# Reshaping a nanobody against a core-binding domain protein

The target is a core-binding (CB) domain-containing protein from Thermoprotei.

Target sequence: MKELILLLAREQGGKEPVKISYRDYLNILSDIKKSTPLDLEVKKIYNAYVEKYVNELVTTRILKILKNKNIPKNTIDSEILKFLNAIIKVYTAILQGKILVSNDYRIPVKVLKNYILDQTIARELKIPQKLKKGEVVLMPLRIALPLHILGFVEVEF

Starting nanobody, numbered sequentially rather than by an antibody scheme: QVQLVESGGGLVQAGGSLRLSCAASRSDDDIDPHGWYRQAPGKQRELVADITTYGKTKYADSVKGRFTIARDNAKNTAYLQMNSLKPEDTAVYYCNADDEEKGGLQLWGQGTQVTVSS

All structures and outcomes here are computed predictions, not experimental measurements.

## Round 1

Q: In the starting design, our first template, D30 forms a salt bridge with target K73 and a hydrogen bond with N74, while T52 rests against target D24. How would you characterise the effect of D30S+T52S on binding?

A: Neutral: predicted binding is about the same, and the template stays. S30 only grazes target N74, and S52 grazes target R23 and D24, so the original contacts may contribute little.

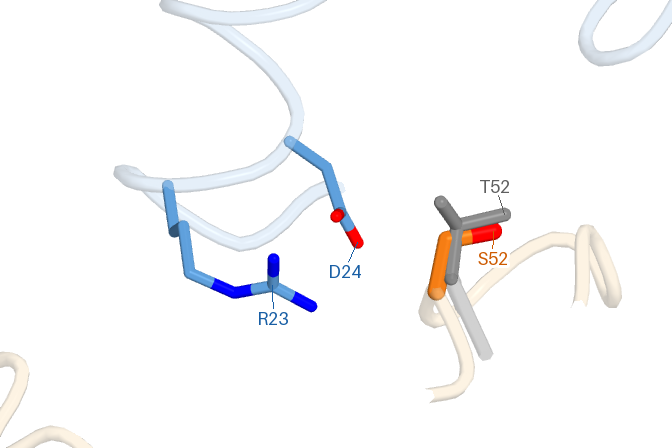
T52S beside target R23 and D24, with the old side chain gray, the new one orange and target residues blue. In every panel, a dashed line is a polar contact in that particular model; the text counts only contacts that most of the models share.

## Round 2

Q: Binder Y54 hydrogen-bonds to target E3 and lies against L6, L7, R10, D24 and I28; binder D30 holds target K73 and N74. In your opinion, does D30L+Y54T push affinity up or down?

A: Down, by prediction, and no reliable bound pose emerges. Threonine is probably too small to cover the partly hydrophobic helical surface beneath the tyrosine, though D30L may also contribute.

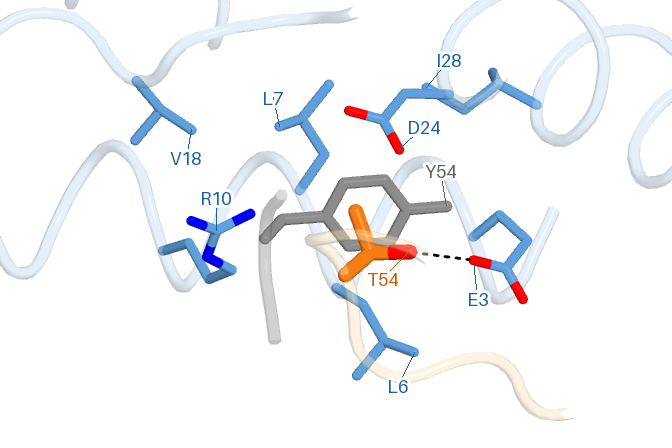
Y54T among target E3, L6, L7 and I28.

## Round 3

Q: Binder D30 pairs with target K73, while D32 merely brushes target K19 and S21. Would D30Y+D32G bind better or worse than the template?

A: Worse, the model predicts, without settling on a pose. Removing two negative charges near target lysines could weaken attraction, and glycine may loosen the CDR1 loop.

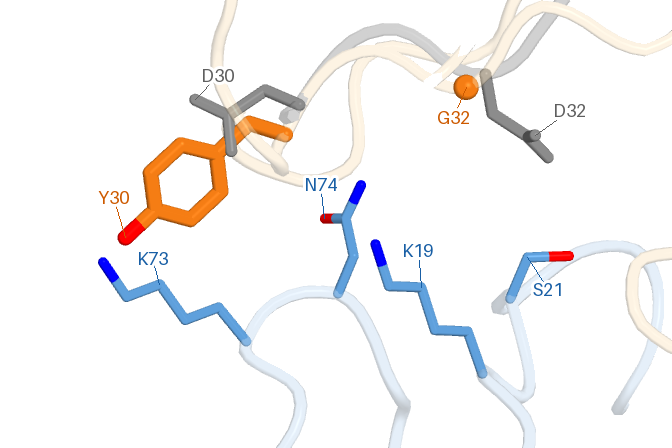
D30Y+D32G near target K19, S21, K73 and N74.

## Round 4

Q: Binder T53 hydrogen-bonds to target D24 and the K19 backbone, and D32 lightly touches target K19 and S21. Is D32L+T53I predicted to be the better binder?

A: No, it is predicted worse, and its placement is uncertain. Isoleucine lacks threonine's hydroxyl, so it plausibly leaves polar target groups without a partner.

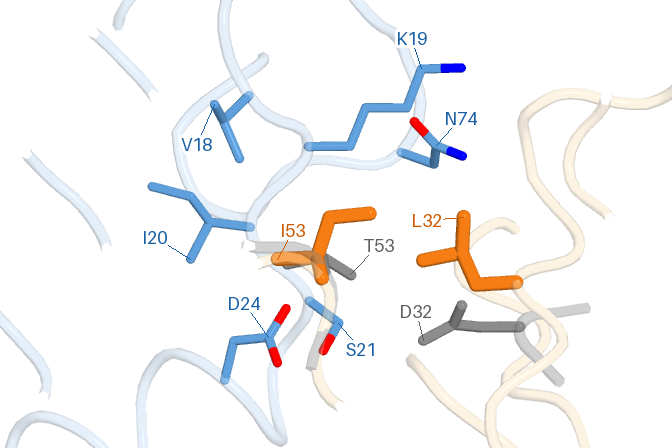
D32L+T53I near target K19, S21 and D24.

## Round 5

Q: Binder H34 leans on target R23. Binder E100 touches target S21 and N74 and hydrogen-bonds to the Y22 backbone. Would H34N+E100D be preferred over the template?

A: No, the template is expected to bind better. Both smaller side chains may fall short of their partners, but there is no dependable pose to confirm it.

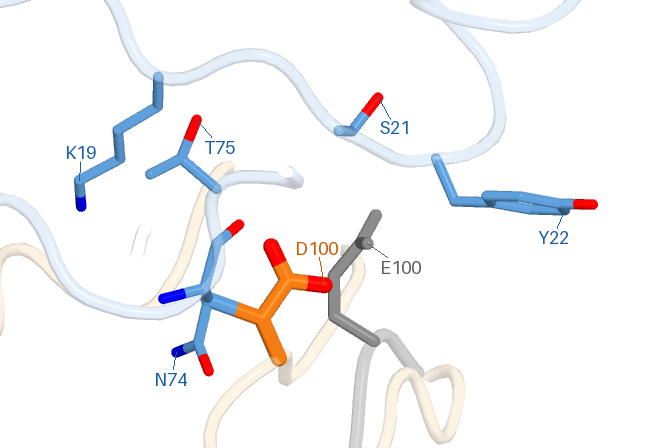
E100D near target S21, Y22 and N74.

## Round 6

Q: Binder T52 touches only target D24, while T53 bonds to target D24 and the K19 backbone. How would you characterise the effect of T52Y+T53S?

A: Favourable: predicted binding improves greatly, and this becomes the template. Y52 spreads across target R23, D24 and N27, while S53 keeps the hydrogen bonds. Elsewhere, binder D30 gains a salt bridge with target K19, and Y54 leaves target R10. The ring's broader coverage of the helix is a likely benefit, although the two replacements are not separated.

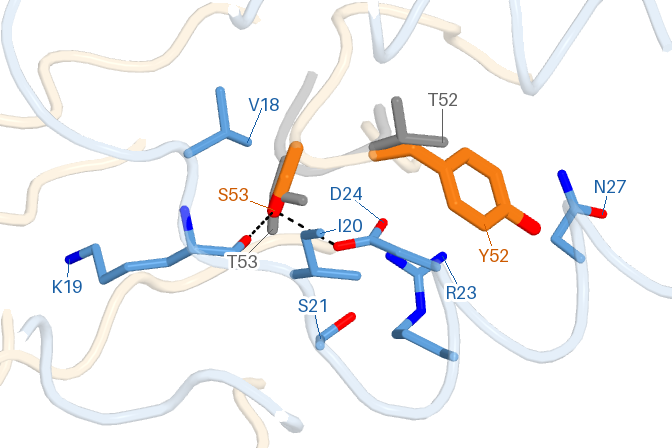
T52Y+T53S beside target K19, R23, D24 and N27.

## Round 7

Q: Binder D30 now pairs with target K19, and H34 still leans on target R23. Do you think D30Y+H34W pushes affinity up or down?

A: Far down, according to the model, which finds no convincing pose. Tyrosine cannot keep the salt bridge, and bulky tryptophan may crowd the target arginine.

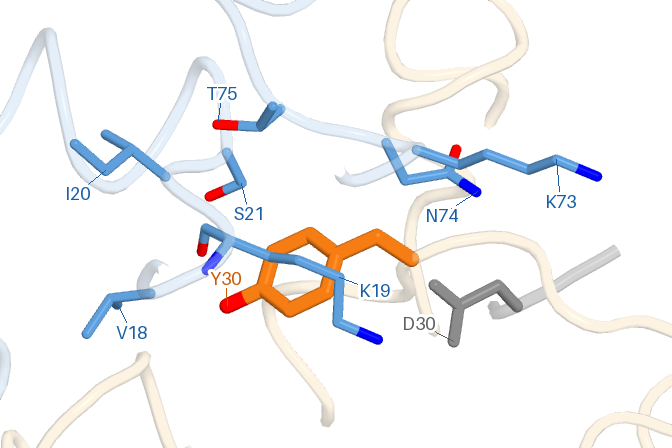
D30Y laid onto the template's pose, near target K19, K73 and N74.

## Round 8

Q: Binder Y52 covers target R23, D24 and N27, and S53 bonds to target K19 and D24. Would Y52S+S53T bind better or worse than the template?

A: Much worse, in the prediction, with no trustworthy pose. Threonine has already made those hydrogen bonds in the starting design, so suspicion falls mainly on losing the ring at 52.

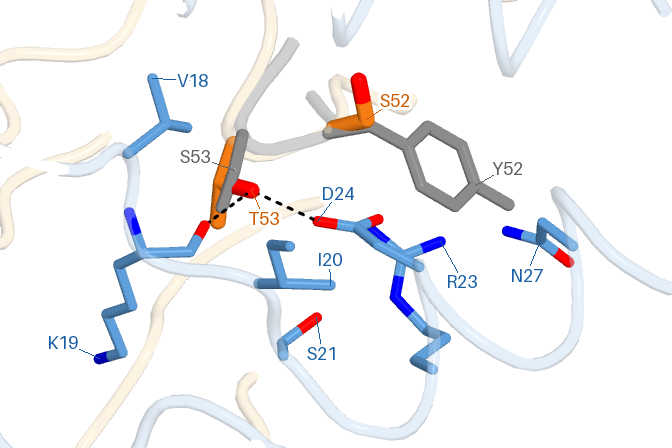
Y52S+S53T beside target K19, R23, D24 and N27.

## Round 9

Q: Binder S53 bonds to target K19 and D24. Binder Y54 bonds to target E3 and N27 and covers L6, L7 and I28. Is S53R+Y54F predicted to be the better binder?

A: No, it is predicted far worse. R53 gains a salt bridge with target D24 but sits near the positive K19. F54 touches target L7, R10, V18 and D24, giving up both hydrogen bonds along with L6 and I28. One new ion pair apparently cannot repay the repulsion and lost fit.

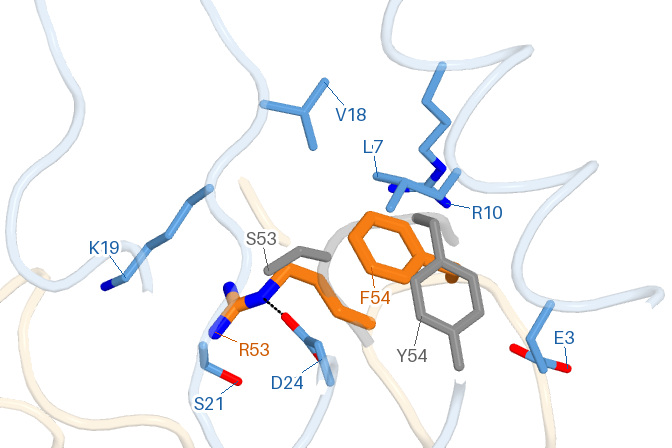
S53R+Y54F among target L7, R10, K19 and D24.

## Round 10

Q: Binder Y52 spans target R23, D24 and N27, and E101 hydrogen-bonds with target N74. Would Y52T+E101D be preferred over the template?

A: No, the template is predicted to bind far better. T52 reaches only target D24, D101 makes no lasting contact, and binder D30 loses its bridge to target K19. This again suggests that the ring matters, though shortening residue 101 may share the blame.

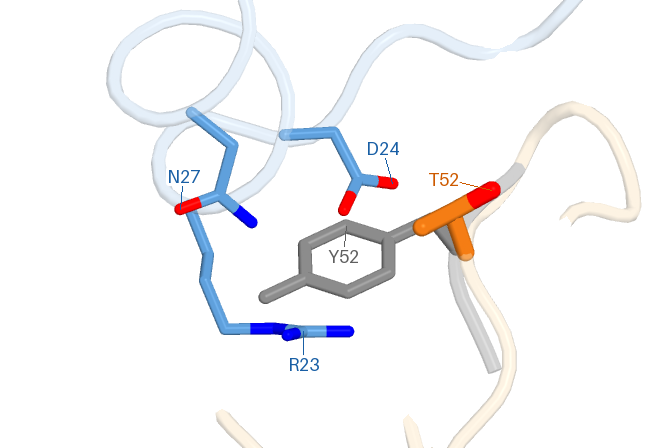
Y52T beside target R23, D24 and N27.

## Round 11

Q: Start again with Y52 on the target helix and E101 bonded to target N74. How would you characterise the effect of Y52Q+E101T?

A: Unfavourable: predicted binding suffers heavily, and the pose is unresolved. Flexible glutamine probably cannot stand in for a flat aromatic surface, but the part played by E101T is unknown.

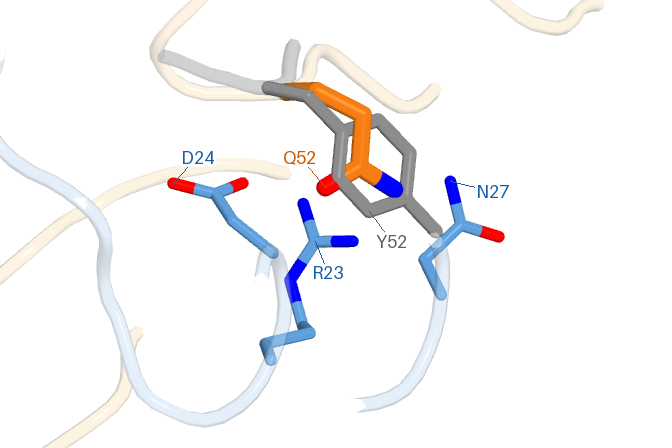
Y52Q beside target R23, D24 and N27.

## Round 12

Q: Binder H34 contacts target R23, while E100 touches target S21 and N74 and bonds to the Y22 backbone. In your view, does H34Q+E100V push affinity up or down?

A: Up, by prediction, and both replacements enter the template. Q34 stays against target R23 and adds hydrogen bonds with it and S21. V100 gives up the bond to target Y22 but adds contact with T75 and I76. Glutamine seems to suit the polar patch, and valine the more hydrophobic stretch of loop; either could drive the gain.

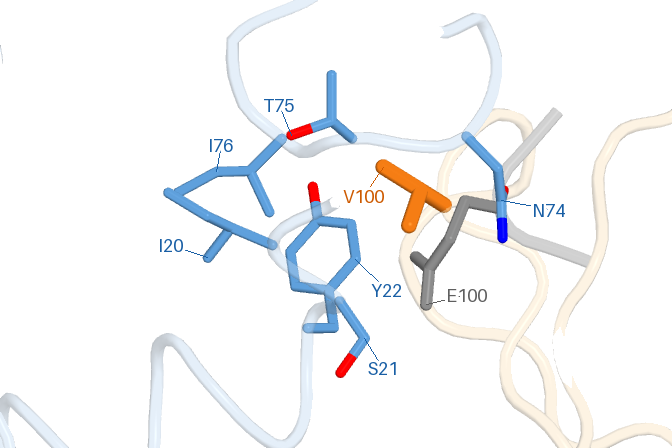
E100V beside target S21, N74, T75 and I76.

## Round 13

Q: The backbone of binder D28 hydrogen-bonds to target K73, and I31 rests on target N74. Would D28E+I31L bind better or worse than the template?

A: Far worse, as modelled, with no secure pose. The contacts do not explain so large a loss from such conservative replacements; CDR1's shape may be sensitive to them.

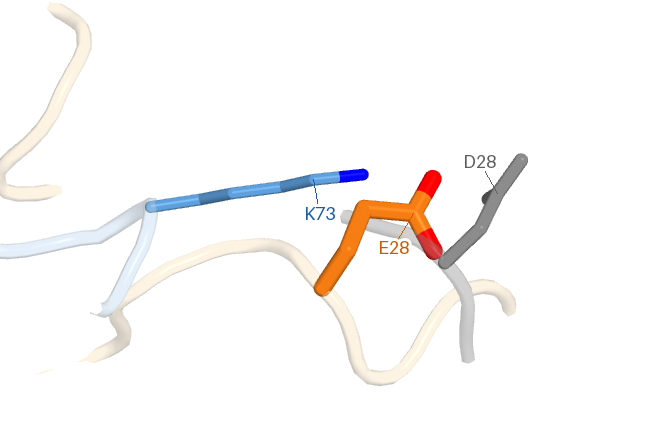
D28E laid onto the template's pose, near target K73.

## Round 14

Q: Binder D50 forms a salt bridge with target R23, and G55 scarcely reaches target R10. Is D50Q+G55D predicted to be the better binder?

A: Yes, it is predicted better and becomes the template. Q50 holds target R23 through a hydrogen bond and packing. D55 forms a salt bridge with target R10, although binder R71 now lies near that same positive charge. The new pair may outweigh the lost one, particularly as binder D98 still offers target R23 a negative partner.

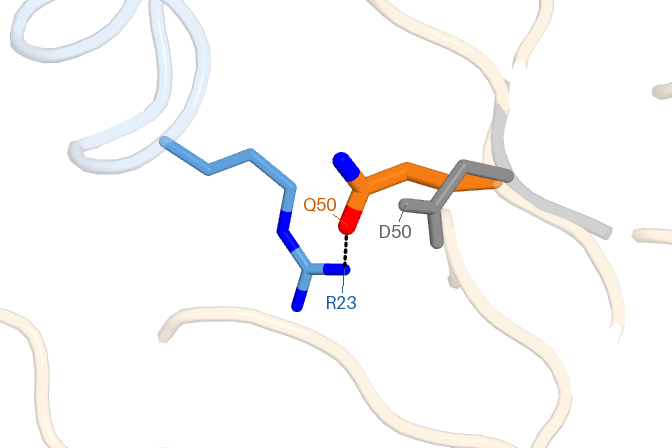
D50Q beside target R23.

## Round 15

Q: Binder Q34 now hydrogen-bonds to target S21 and D24 while touching R23, and the D28 backbone bonds to target K73. Would D28N+Q34M be preferred over the template?

A: No, the template is expected to bind much better, and the variant cannot be placed reliably. Methionine lacks the amide that makes glutamine's bonds, a plausible cost alongside removing the charge at 28.

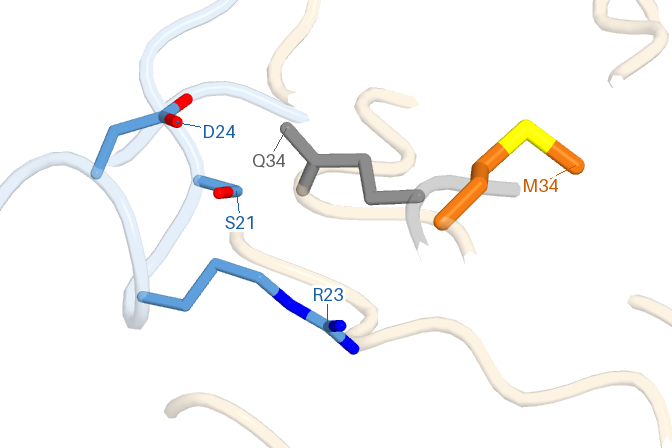
Q34M laid onto the template's pose, near target S21, R23 and D24.

## Round 16

Q: Binder A97 just brushes target R23, whereas D98 forms a salt bridge with that arginine and bonds to its backbone. How would you characterise the effect of A97G+D98N?

A: Unfavourable: computed binding drops sharply, leaving no clear pose. With binder position 50 now neutral, D98N removes the remaining salt bridge to target R23, which is probably costly. Glycine may also slacken CDR3.

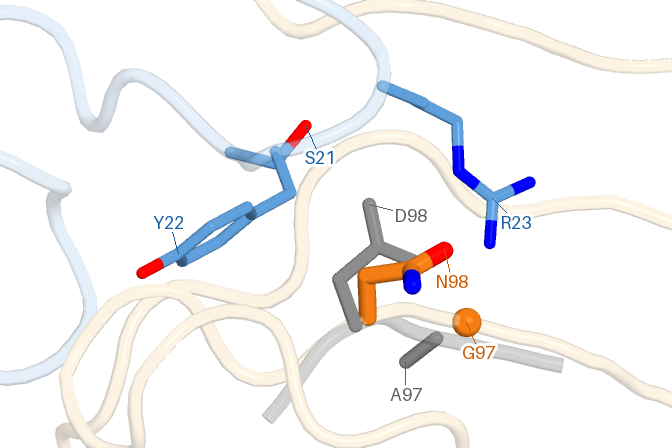
A97G+D98N laid onto the template's pose, near target S21, Y22 and R23.

## Round 17

Q: Binder D30 pairs with target K19, and Y52 lies across target R23, D24 and N27. Would you say D30S+Y52K pushes affinity up or down?

A: Steeply down, the model predicts, with no credible pose. Lysine trades the ring for a positive charge that may repel target R23, while serine cannot maintain the salt bridge.

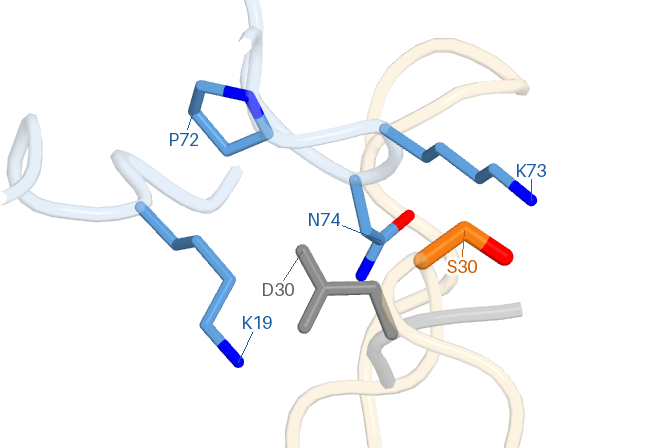
D30S laid onto the template's pose, near target K19, K73 and N74.

## What this target wants from a binder

The best design is the template from round 14. It carries H34Q+D50Q+T52Y+T53S+G55D+E100V and is predicted to bind far better than the start, with a confidently modelled interface.

Final sequence: QVQLVESGGGLVQAGGSLRLSCAASRSDDDIDPQGWYRQAPGKQRELVAQIYSYDKTKYADSVKGRFTIARDNAKNTAYLQMNSLKPEDTAVYYCNADDVEKGGLQLWGQGTQVTVSS

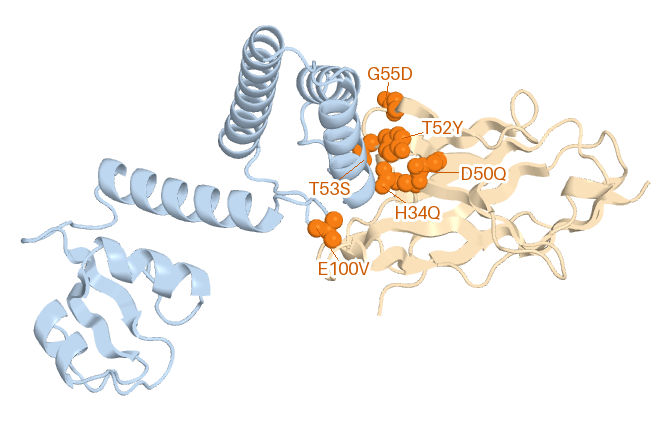
The final complex, with the target pale blue, the binder pale orange and side chains that differ from the start as orange spheres.

Because replacements come in pairs, preferences at single positions remain inferences. In CDR2, the predictions favour two tyrosines against the target's helices: Y52 across target R23, D24 and N27, and Y54 over target L6, L7 and I28, bonding to E3 and N27. Between them, a small hydroxyl-bearing residue at 53 suits target D24 and the K19 backbone.

They also favour acidic side chains facing the target's positive ones: binder D30 and D32 at K19, binder D55 at R10, and binder D98 at R23. Glutamines at binder positions 34 and 50 supply hydrogen bonds around R23, and a compact hydrophobic valine at 100 fits the target loop from N74 to I76.

The predictions argue against giving up either tyrosine, putting hydrophobic side chains at 34 or 53, adding positive charge at 52 or 53, and neutralising D98. Even conservative changes around binder positions 28 and 31 deserve caution.